# Antibody variants against a transmembrane protein from Pseudomonadota

Target sequence: MHTRTKKILDFWFKETPPKKRFQRHKDFDALIKKNFLKDYELAGSNEYDDWQDSPLGSLALVILFDQFSRNMFRDDPKAFIQDHKARLIVNDSVYAGFLDEMDQDQRLFMILPLIHSEEITDHDMAYYLLDKFLKDHPGLISIKKSWKDHTLVIKKFHRYPHRNLVLVRKSTPEEIEFLAQPNSSW

Starting antibody Fv, numbered sequentially along each chain: VH: EVQLVESGGGLVQPGGSLRLSCAASGFTFSDHLMNWVRQAPGKGLEWVGQIENKKYGSTTHYAESVKGRFTISRDDSKNSLYLQMNSLKTEDTAVYYCARTDEQTPNIDYWGQGTTVTVSS VL: DIVMTQTPLSLSVTPGQPASISCKSSQSLVAFGGIIFLNWVLQKPGQSPQRLIYEASTRASGVPDRFSGSGSGTDFTLKISRVEAEDVGVYYCMQDGDYTTFGQGTKLEIK

Predicted complex (target, then binder):
């Protein structure tokens, strides 16, 4: 395993409490940017493509493209620009059987890019993988509820309206009404 | 036996200043995010602000109601948290609590006994 | 800022009867990973606040099992299955997903 792969995974899965991974705190975001921005850039330039030959290398790439991007680039389209690469790695990892070699926490983060997608078929795949690989996750009930709430937004609007401002997308009247509600963003 | 002991409260006139201290013991203070929370007489709890642990640069964040007037600091060598309050207003009258965020969960798990600040002419 | 709204603001309960307190947030407190940023704090008369429940449903150490938390999204509930005299005080929900904000509090009294 490459030294940088181990450093990314140790940081996220060993050194970071699960709750802190999802909190919106500027200092944590700054630490991620300081430590991993170069890895993100190298991965985006295909310098790390051979990491996809292993389960943990694939997982580290998904963390870079799907998680660290969101921490490093708050309120910036760059948070989403590599989402398609993350989803391709997820699809290839499922085909290669890599999720069998991961624990419940790692599997969660491997599947999450599919729920971040604005394509409903990716959400369908996420629920299939949840039933197959996440049945022993201690947060399963809360995960199912959270993902279904997100999927309802995609079913209704075919996109996440809370991203419209950042992506310079004009909101429809229905989306404007939705965005005024408490459950409109995450 | 986590202990948090606030001090420095008292009576002060509007426009004045006051510095609160919180002495911590029973845990590794430098590893913990620390909070100030206040409670006006007969009112509910209001978060004042926080200061991160050293790993996250000891940076601060404040509630809008105190931003620009209050400054949170820490001295990890003395296991102490501070709140410098400037340009005090009558609505700042409250009991001020020091509160620890547990490093592993994280959520607020321990509270001090509080120190009373009265801003009155 | 995430606004936390509690109902009722005051509750009178006969000893031995159940109590239920509602908390609503202006934004979802549930992350994609299922983590829930909702906590409950109790302040007994003349005392400092104390942690009661964290992550919506996990009781803090030493909290009796008659206390339970539930909910998801923006709607959360604290239940006391059988109220006892020592349960009197003010109950606050608070969120810690985007810094920290408290609800207004619910005062629990014995009838």
């Amino acid at each position: 395993m490459h030294t940088r792969t181990k450093k990314i995974l140790d940081f996220w899965f060993k050194e970071t409490p699960p709750k802190k991974r999802f909190q919106r705190h500027k200092d944590f975001d700054a630490l991620i940017k300081k430590n991993f921005l170069k890895d993100y850039e190298l991965a985006g330039s295909n310098e790390y493509d051979d990491w996809q030959d292993s389960p943990l290398g694939s997982l580290a790439l998904v963390i870079l493209f799907d998680q660290f991007s969101r921490n490093m680039f708050r309120d910036d389209p760059k948070a989403f620009i590599q989402d398609h690469k993350a989803r391709l790695i997820v699809n290839d990892s499922v085909y290669a059987g890599f999720l069998d070699e991961m624990d419940q926490d790692q599997r969660l983060f491997m599947i999450l890019p599919l729920i971040h997608s604005e394509e409903i078929t990716d959400h369908d795949m996420a629920y299939y993988l949840l039933d197959k690989f996440l049945k022993d996750h201690p947060g399963l009930i809360s995960i199912k509820k959270s993902w279904k709430d997100h999927t309802l937004v995609i079913k209704k609007f075919h996109r996440y309206p809370h991203r419209n401002l950042v992506l310079v997308r004009k909101s429809t009247p229905e989306e404007i009404e939705f965005l005024a509600q408490p459950n409109s963003s995450w | 036996e986590v202990q948090l002991v606030e001090s420095g409260g008292g009576l002060v006139q509007p426009g004045g200043s006051l510095r609160l201290s919180c002495a911590a013991s029973g845990f590794t203070f430098s590893d913990h995010l620390m909070n100030w929370v206040r409670q006006a007489p007969g009112k509910g709890l209001e978060w004042v602000g926080q200061i991160e642990n050293k790993k996250y640069g000891s940076t601060t964040h404040y509630a809008e109601s105190v931003k620009g007037r209050f400054t949170i600091s820490r001295d990890d060598s003395k296991n102490s948290l501070y709140l410098q309050m400037n340009s005090l207003k009558t609505e700042d009258t409250a009991v001020y609590y020091c509160a620890r965020t547990d490093e592993q969960t994280p959520n607020i798990d321990y509270w001090g006994q509080g120190t009373t600040v009265t801003v009155s002419s | 800022d995430i606004v936390m709204t509690q109902t009722p603001l005051s509750l009178s309960v006969t000893p031995g009867q159940p109590a239920s307190i509602s908390c609503k947030s202006s934004q979802s407190l549930v992350a994609f990973g299922g983590i829930i940023f909702l906590n409950w704090v109790l302040q007994k008369p003349g005392q400092s606040p104390q942690r009661l429940i964290y992550e919506a449903s996990t009781r803090a150490s030493g909290v009796p099992d008659r206390f339970s938390g539930s909910g998801s999204g923006t709607d959360f509930t604290l239940k006391i299955s059988r109220v006892e005299a020592e349960d009197v005080g003010v109950y606050y929900c608070m969120q810690d997903g985007d810094y920290t904000t408290f609800g207004q509090g619910t005062k629990l009294e014995i009838k």

All structures and outcomes here are computed predictions rather than measurements, and real binding may differ.

## Heavy-chain Y to F at position 56

Heavy-chain Y56, in CDR-H2, rests against target K20, F28 and L31. Changing it to F removes only the hydroxyl. The variant outperforms the start in silico by a wide margin and becomes the working design.

The ring keeps those neighbours and adds target P17, while light-chain Y99 gains hydrogen bonds to target D27. This largely nonpolar patch probably suits a ring with no hydroxyl to satisfy.

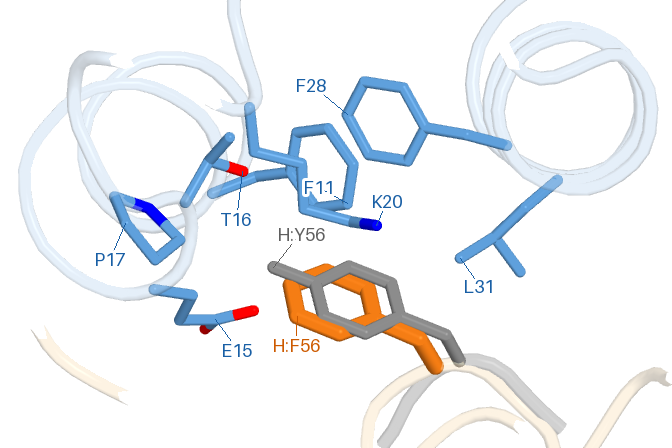
Heavy-chain Y to F at position 56, with the old side chain gray, the new one orange, and target residues including P17, K20, F28 and L31 blue. Here and below, any dashes link polar atoms that lie close in one sampled model; a bond that most other predictions lack is treated as absent in the text.

## Light-chain G to K at position 34

Light-chain G34, in CDR-L1, only grazes target S142, I143 and S146. Substituting K makes no appreciable predicted difference and is not kept.

The lysine leans on target S142, but light-chain A31 loses its hydrogen bond to target S146. Gains and losses may cancel.

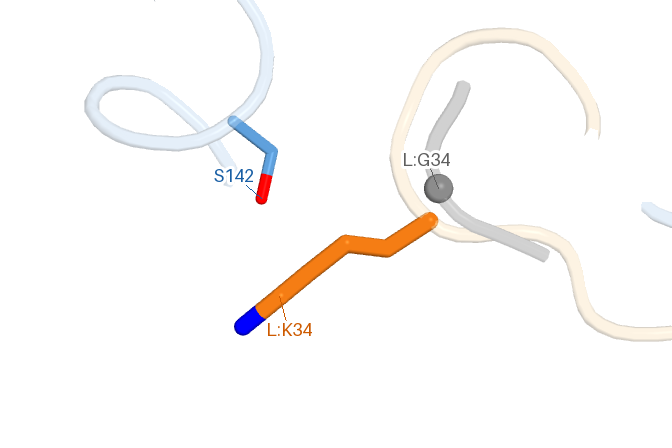
Light-chain G to K at position 34, beside target S142.

## Light-chain F to M at position 37

Light-chain F37, in CDR-L1, lies against target K19, F22 and Q23. Replacing it with M is expected to hurt badly, so F stays.

The variant cannot be placed reliably on the target. A flexible methionine may be a poor substitute for a broad, rigid ring.

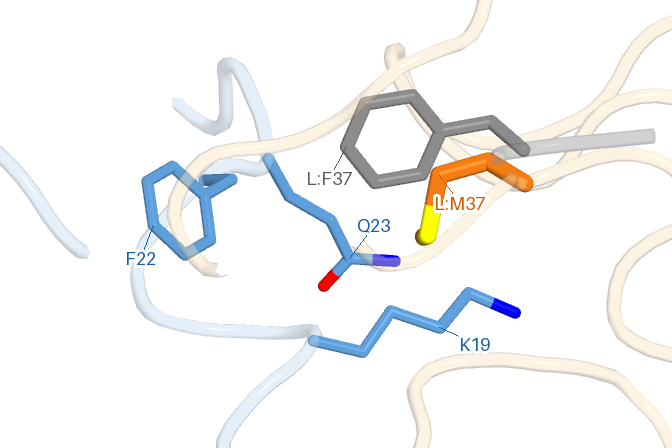
Light-chain F to M at position 37, overlaid on the earlier pose near target K19, F22 and Q23.

## Light-chain Y to L at position 99

Light-chain Y99, in CDR-L3, contacts target H25 and hydrogen bonds to D27 and the backbone of K26 and D27. With L here, the variant strongly underperforms in silico and is dropped.

Leucine makes no consistent target contact. It lacks tyrosine's reach and hydroxyl, which likely explains the loss.

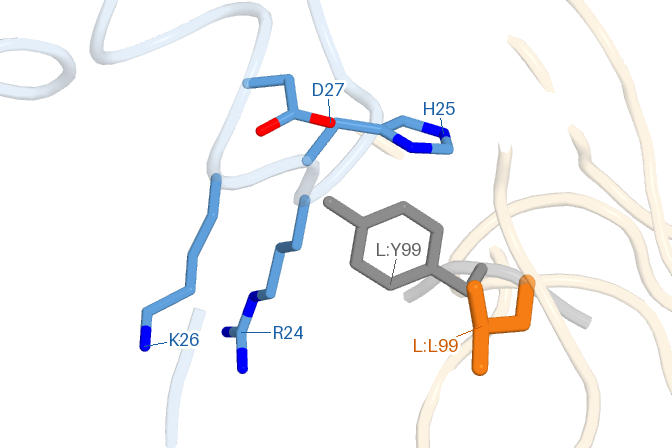
Light-chain Y to L at position 99, with target R24 through D27.

## Light-chain F to Y at position 37 and G to K at position 97

Light-chain F37, against target K19, F22 and Q23, becomes Y. Light-chain G97, whose CDR-L3 backbone hydrogen bonds to that of target R24, becomes K. Together the mutations are expected to hurt severely, and neither is kept.

No trustworthy pose emerges. The hydroxyl might crowd the interface, or the lysine might repel target R24, but the effects cannot be separated.

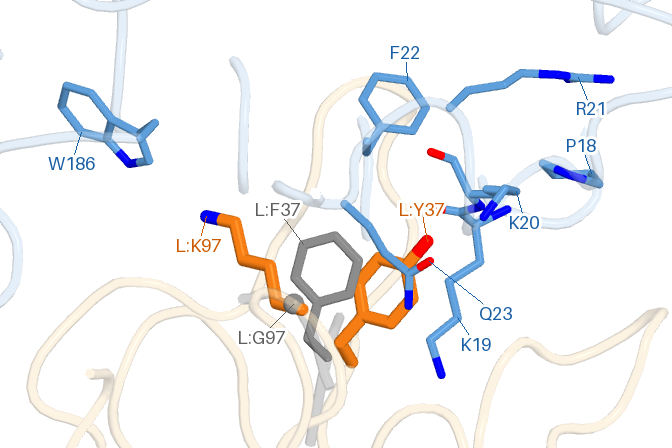
Light-chain F to Y at position 37 and G to K at position 97, overlaid on the earlier pose near target K19, F22 and Q23.

## Heavy-chain T to Y at position 105

Heavy-chain T105, in CDR-H3, just brushes target K19. The Y variant performs about as well in silico as the working design, which retains T.

Tyrosine settles against target K19, and light-chain Q27 gains a hydrogen bond to target R24. These added contacts bring no evident benefit.

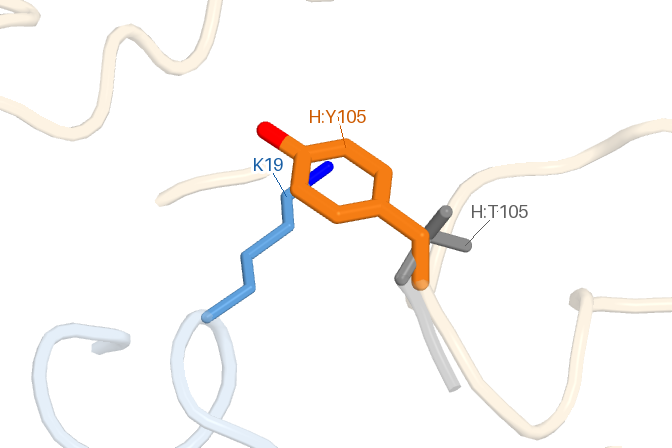
Heavy-chain T to Y at position 105, beside target K19.

## Light-chain V to K at position 30 and A to N at position 31

In CDR-L1, light-chain V30 skims target S146 and W186, while light-chain A31 touches target F22 and makes a backbone hydrogen bond to S146. Changed to K and N respectively, they give a variant that greatly underperforms in silico and is set aside.

Its placement is too uncertain to read contacts from. Either mutation could disturb the loop's fit.

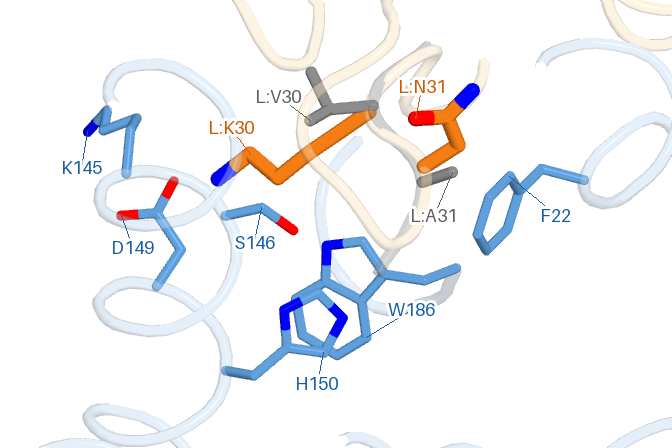
Light-chain V to K at position 30 and A to N at position 31, overlaid on the earlier pose near target F22, S146 and W186.

## Heavy-chain P to Y at position 106

Heavy-chain P106, in CDR-H3, touches target K19 and hydrogen bonds to it through the backbone. Mutation to Y is expected to help, and it joins the working design.

Tyrosine preserves those interactions and extends to target P17 and K20. The gain plausibly comes from laying a ring over proline and the nonpolar stems of the lysines.

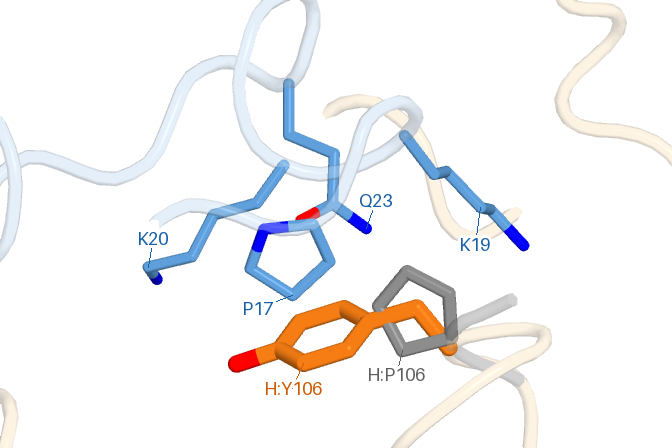
Heavy-chain P to Y at position 106, with target P17, K19, K20 and Q23.

## Light-chain A to L at position 31

Light-chain A31, which meets target F22 and forms a backbone hydrogen bond to S146, becomes L. The variant underperforms in silico, so A remains.

Leucine keeps those contacts and adds target W186, so the contacts alone do not explain the result. Its bulk may strain the loop's fit.

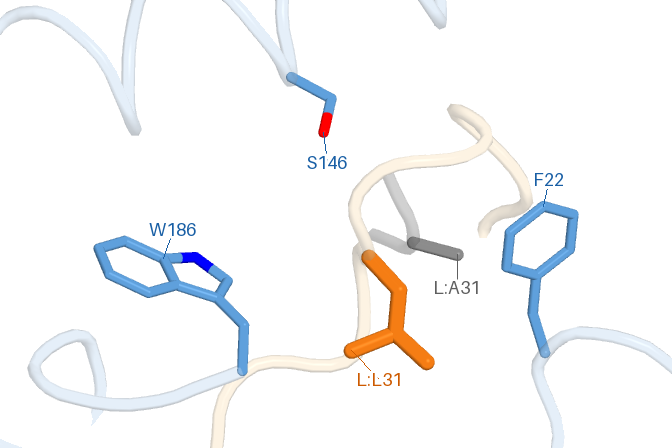
Light-chain A to L at position 31, with target F22, S146 and W186.

## Heavy-chain Y to D at position 106

Heavy-chain Y106 covers target P17, K19 and K20. Exchanging it for D is expected to hurt considerably, and Y is retained.

Aspartate still touches target K19, keeps the backbone hydrogen bond and adds another to Q23, but gives up P17 and K20. Surface coverage seems to matter more here than a negative charge near lysines.

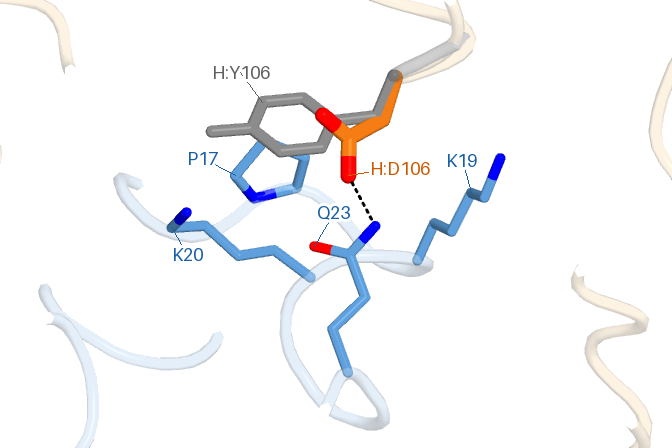
Heavy-chain Y to D at position 106, with target P17, K19, K20 and Q23.

## Heavy-chain F to Y at position 56

Heavy-chain F56, nestled among target P17, K20, F28 and L31, returns to Y. This variant underperforms heavily in silico and is discarded.

The ring now lies along target E15, T16 and P17, and heavy-chain T59 loses its hydrogen bond to target D27. The shift supports the idea that the nonpolar patch disfavors a hydroxyl.

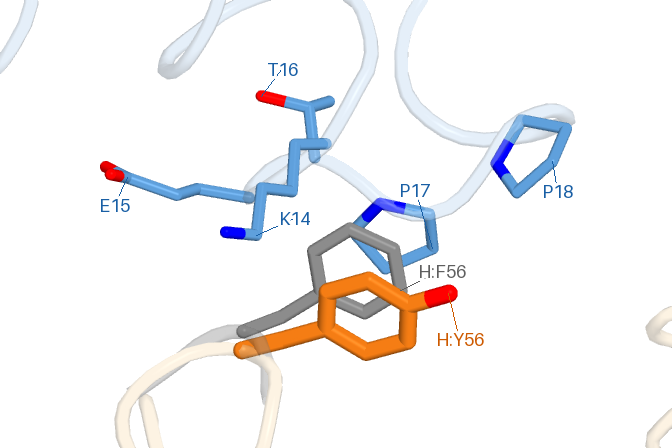
Heavy-chain F to Y at position 56, with target K14 through P18.

## Heavy-chain T to V at position 105

Heavy-chain T105, in marginal contact with target K19, becomes the similarly sized V. The predicted effect is neutral, and T stays.

Valine likewise only grazes target K19, suggesting that the threonine hydroxyl contributes little.

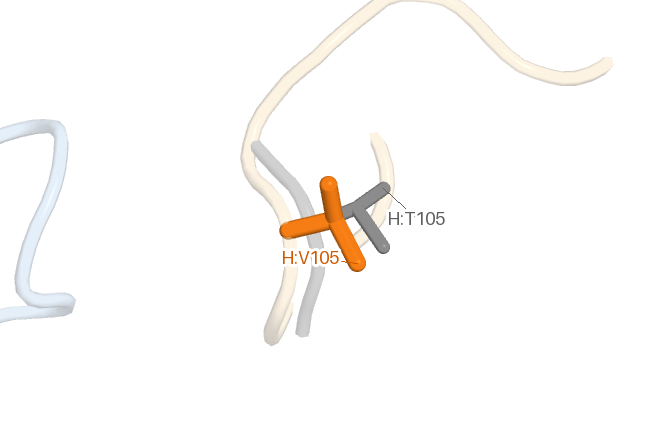
Heavy-chain T to V at position 105, with no target residue near enough to draw.

## Heavy-chain F to Y at position 56 and Y to H at position 106

Heavy-chain F56 contacts target P17, K20, F28 and L31, and heavy-chain Y106 contacts target P17, K19 and K20. Changing them to Y and H respectively is expected to hurt greatly, so the working design stands.

The new tyrosine moves to target K14 through P17, while histidine holds only K19. The mutation at 56 is very costly alone, so histidine's share is unclear.

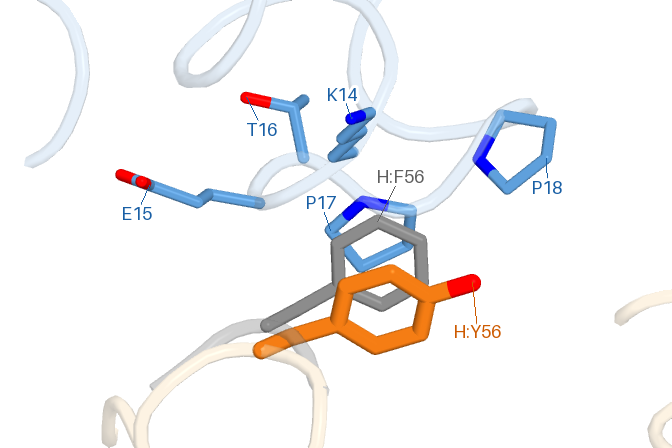
Heavy-chain F to Y at position 56 in the paired variant, with target K14 through P18.

## Light-chain Q to S at position 27 and S to T at position 28

In CDR-L1, light-chain Q27 lightly touches target P182 and S185, and light-chain S28 shares a backbone hydrogen bond with target P182. With S and T respectively, the variant is about level in silico and is not adopted.

The serine remains peripheral, and the threonine trades the hydrogen bond for contact with target W186. This edge of the interface appears tolerant.

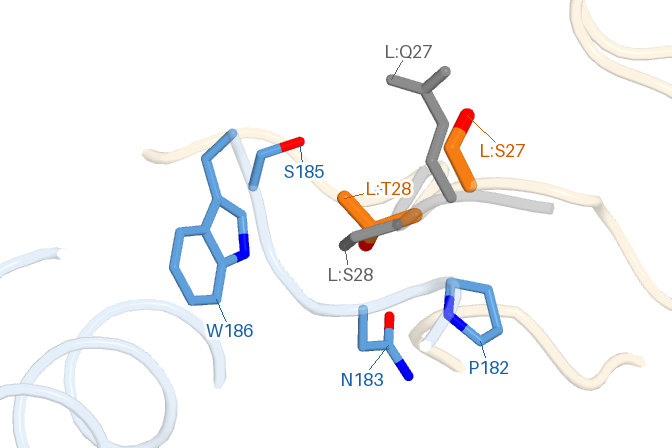
Light-chain Q to S at position 27 and S to T at position 28, with target P182, N183, S185 and W186.

## Light-chain F to D at position 32 and G to E at position 97

Light-chain F32, in CDR-L1, sits against target L112, I115, H116 and H150, and light-chain G97 pairs with the backbone of target R24. They become D and E respectively. The variant outperforms the working design in silico, and both mutations are carried forward.

Aspartate loses target I115 and H150, keeps L112 and a backbone hydrogen bond to W147, and now hydrogen bonds to H116. Glutamate preserves the backbone pairing. A polar partner for histidine may help, as may negative charge near target R24, but neither mutation is tested alone.

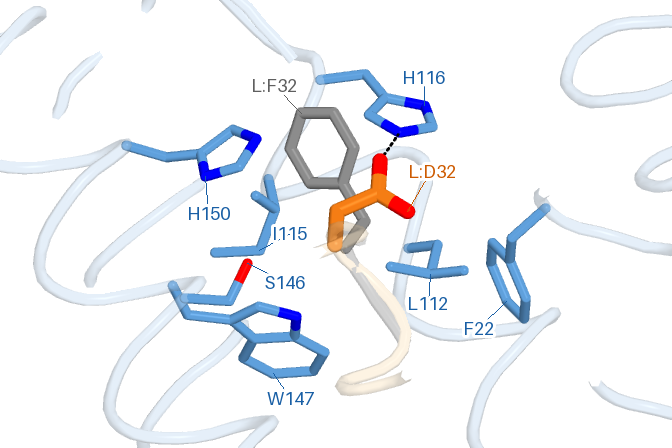
Light-chain F to D at position 32, with target residues including L112, H116, W147 and H150.

## Light-chain Y to L at position 99, alongside D32 and E97

Light-chain Y99 now makes a backbone hydrogen bond to target H25, on top of its contacts with H25, K26 and D27. Substituting L in this setting is expected to hurt, and Y is kept.

Leucine again finds no lasting partner, and contacts gained elsewhere apparently fail to compensate.

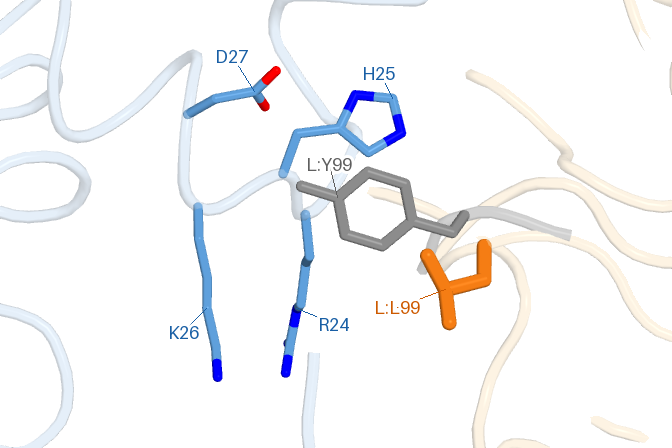
Light-chain Y to L at position 99, near target R24, H25, K26 and D27.

## Light-chain S to G at position 28

Light-chain S28 now sits loosely beside target P182, N183, S185 and W186. Trimming it to G leaves the prediction essentially unchanged, so S stays.

Glycine still brushes target P182 and N183, consistent with a side chain that does little here.

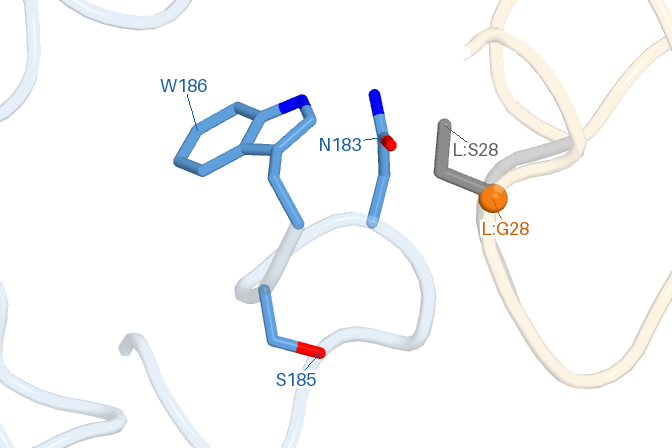
Light-chain S to G at position 28, with target N183, S185 and W186.

## The final design and what the target wants

The best design overall carries heavy-chain F56 and Y106 with light-chain D32 and E97. It far outperforms the start in silico, and its interface is predicted with confidence.

Final sequence: VH: EVQLVESGGGLVQPGGSLRLSCAASGFTFSDHLMNWVRQAPGKGLEWVGQIENKKFGSTTHYAESVKGRFTISRDDSKNSLYLQMNSLKTEDTAVYYCARTDEQTYNIDYWGQGTTVTVSS VL: DIVMTQTPLSLSVTPGQPASISCKSSQSLVADGGIIFLNWVLQKPGQSPQRLIYEASTRASGVPDRFSGSGSGTDFTLKISRVEAEDVGVYYCMQDEDYTTFGQGTKLEIK

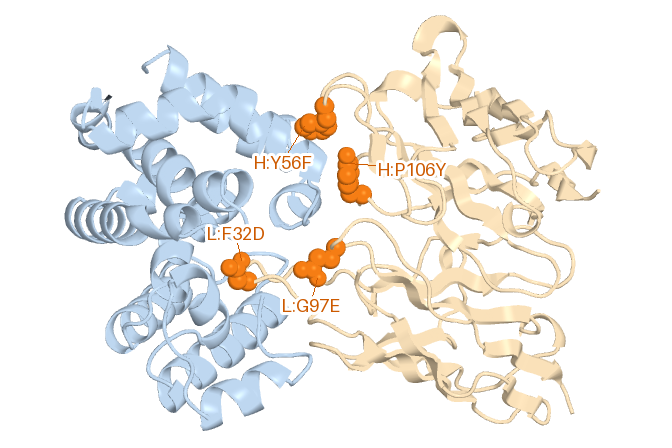
The final complex, with the target pale blue, the binder pale orange and side chains that differ from the start as orange spheres.

The predictions favor aromatic side chains along the target stretch from P17 to L31. Heavy-chain position 56 prefers F, without a hydroxyl, against target F28 and L31, and heavy-chain 106 prefers Y across target P17, K19 and K20. Light-chain F37 supplies a ring beside target F22, and light-chain Y99 combines packing at target H25 with hydrogen bonds to K26 and D27.

Around these rings, the favored design keeps a small light-chain A31 and the acidic light-chain D32 and E97, which are supported only as a pair. Modelled salt bridges join heavy-chain E52 to target K20 and light-chain D96 to target K19, though no variant tests them.

The predictions argue against Y at heavy-chain 56, D at heavy-chain 106, a bulky leucine at light-chain 31, and aliphatic replacements for the rings at light-chain 37 and 99. The mutations tried at heavy-chain 105 and light-chain 27, 28 and 34 are expected to change little.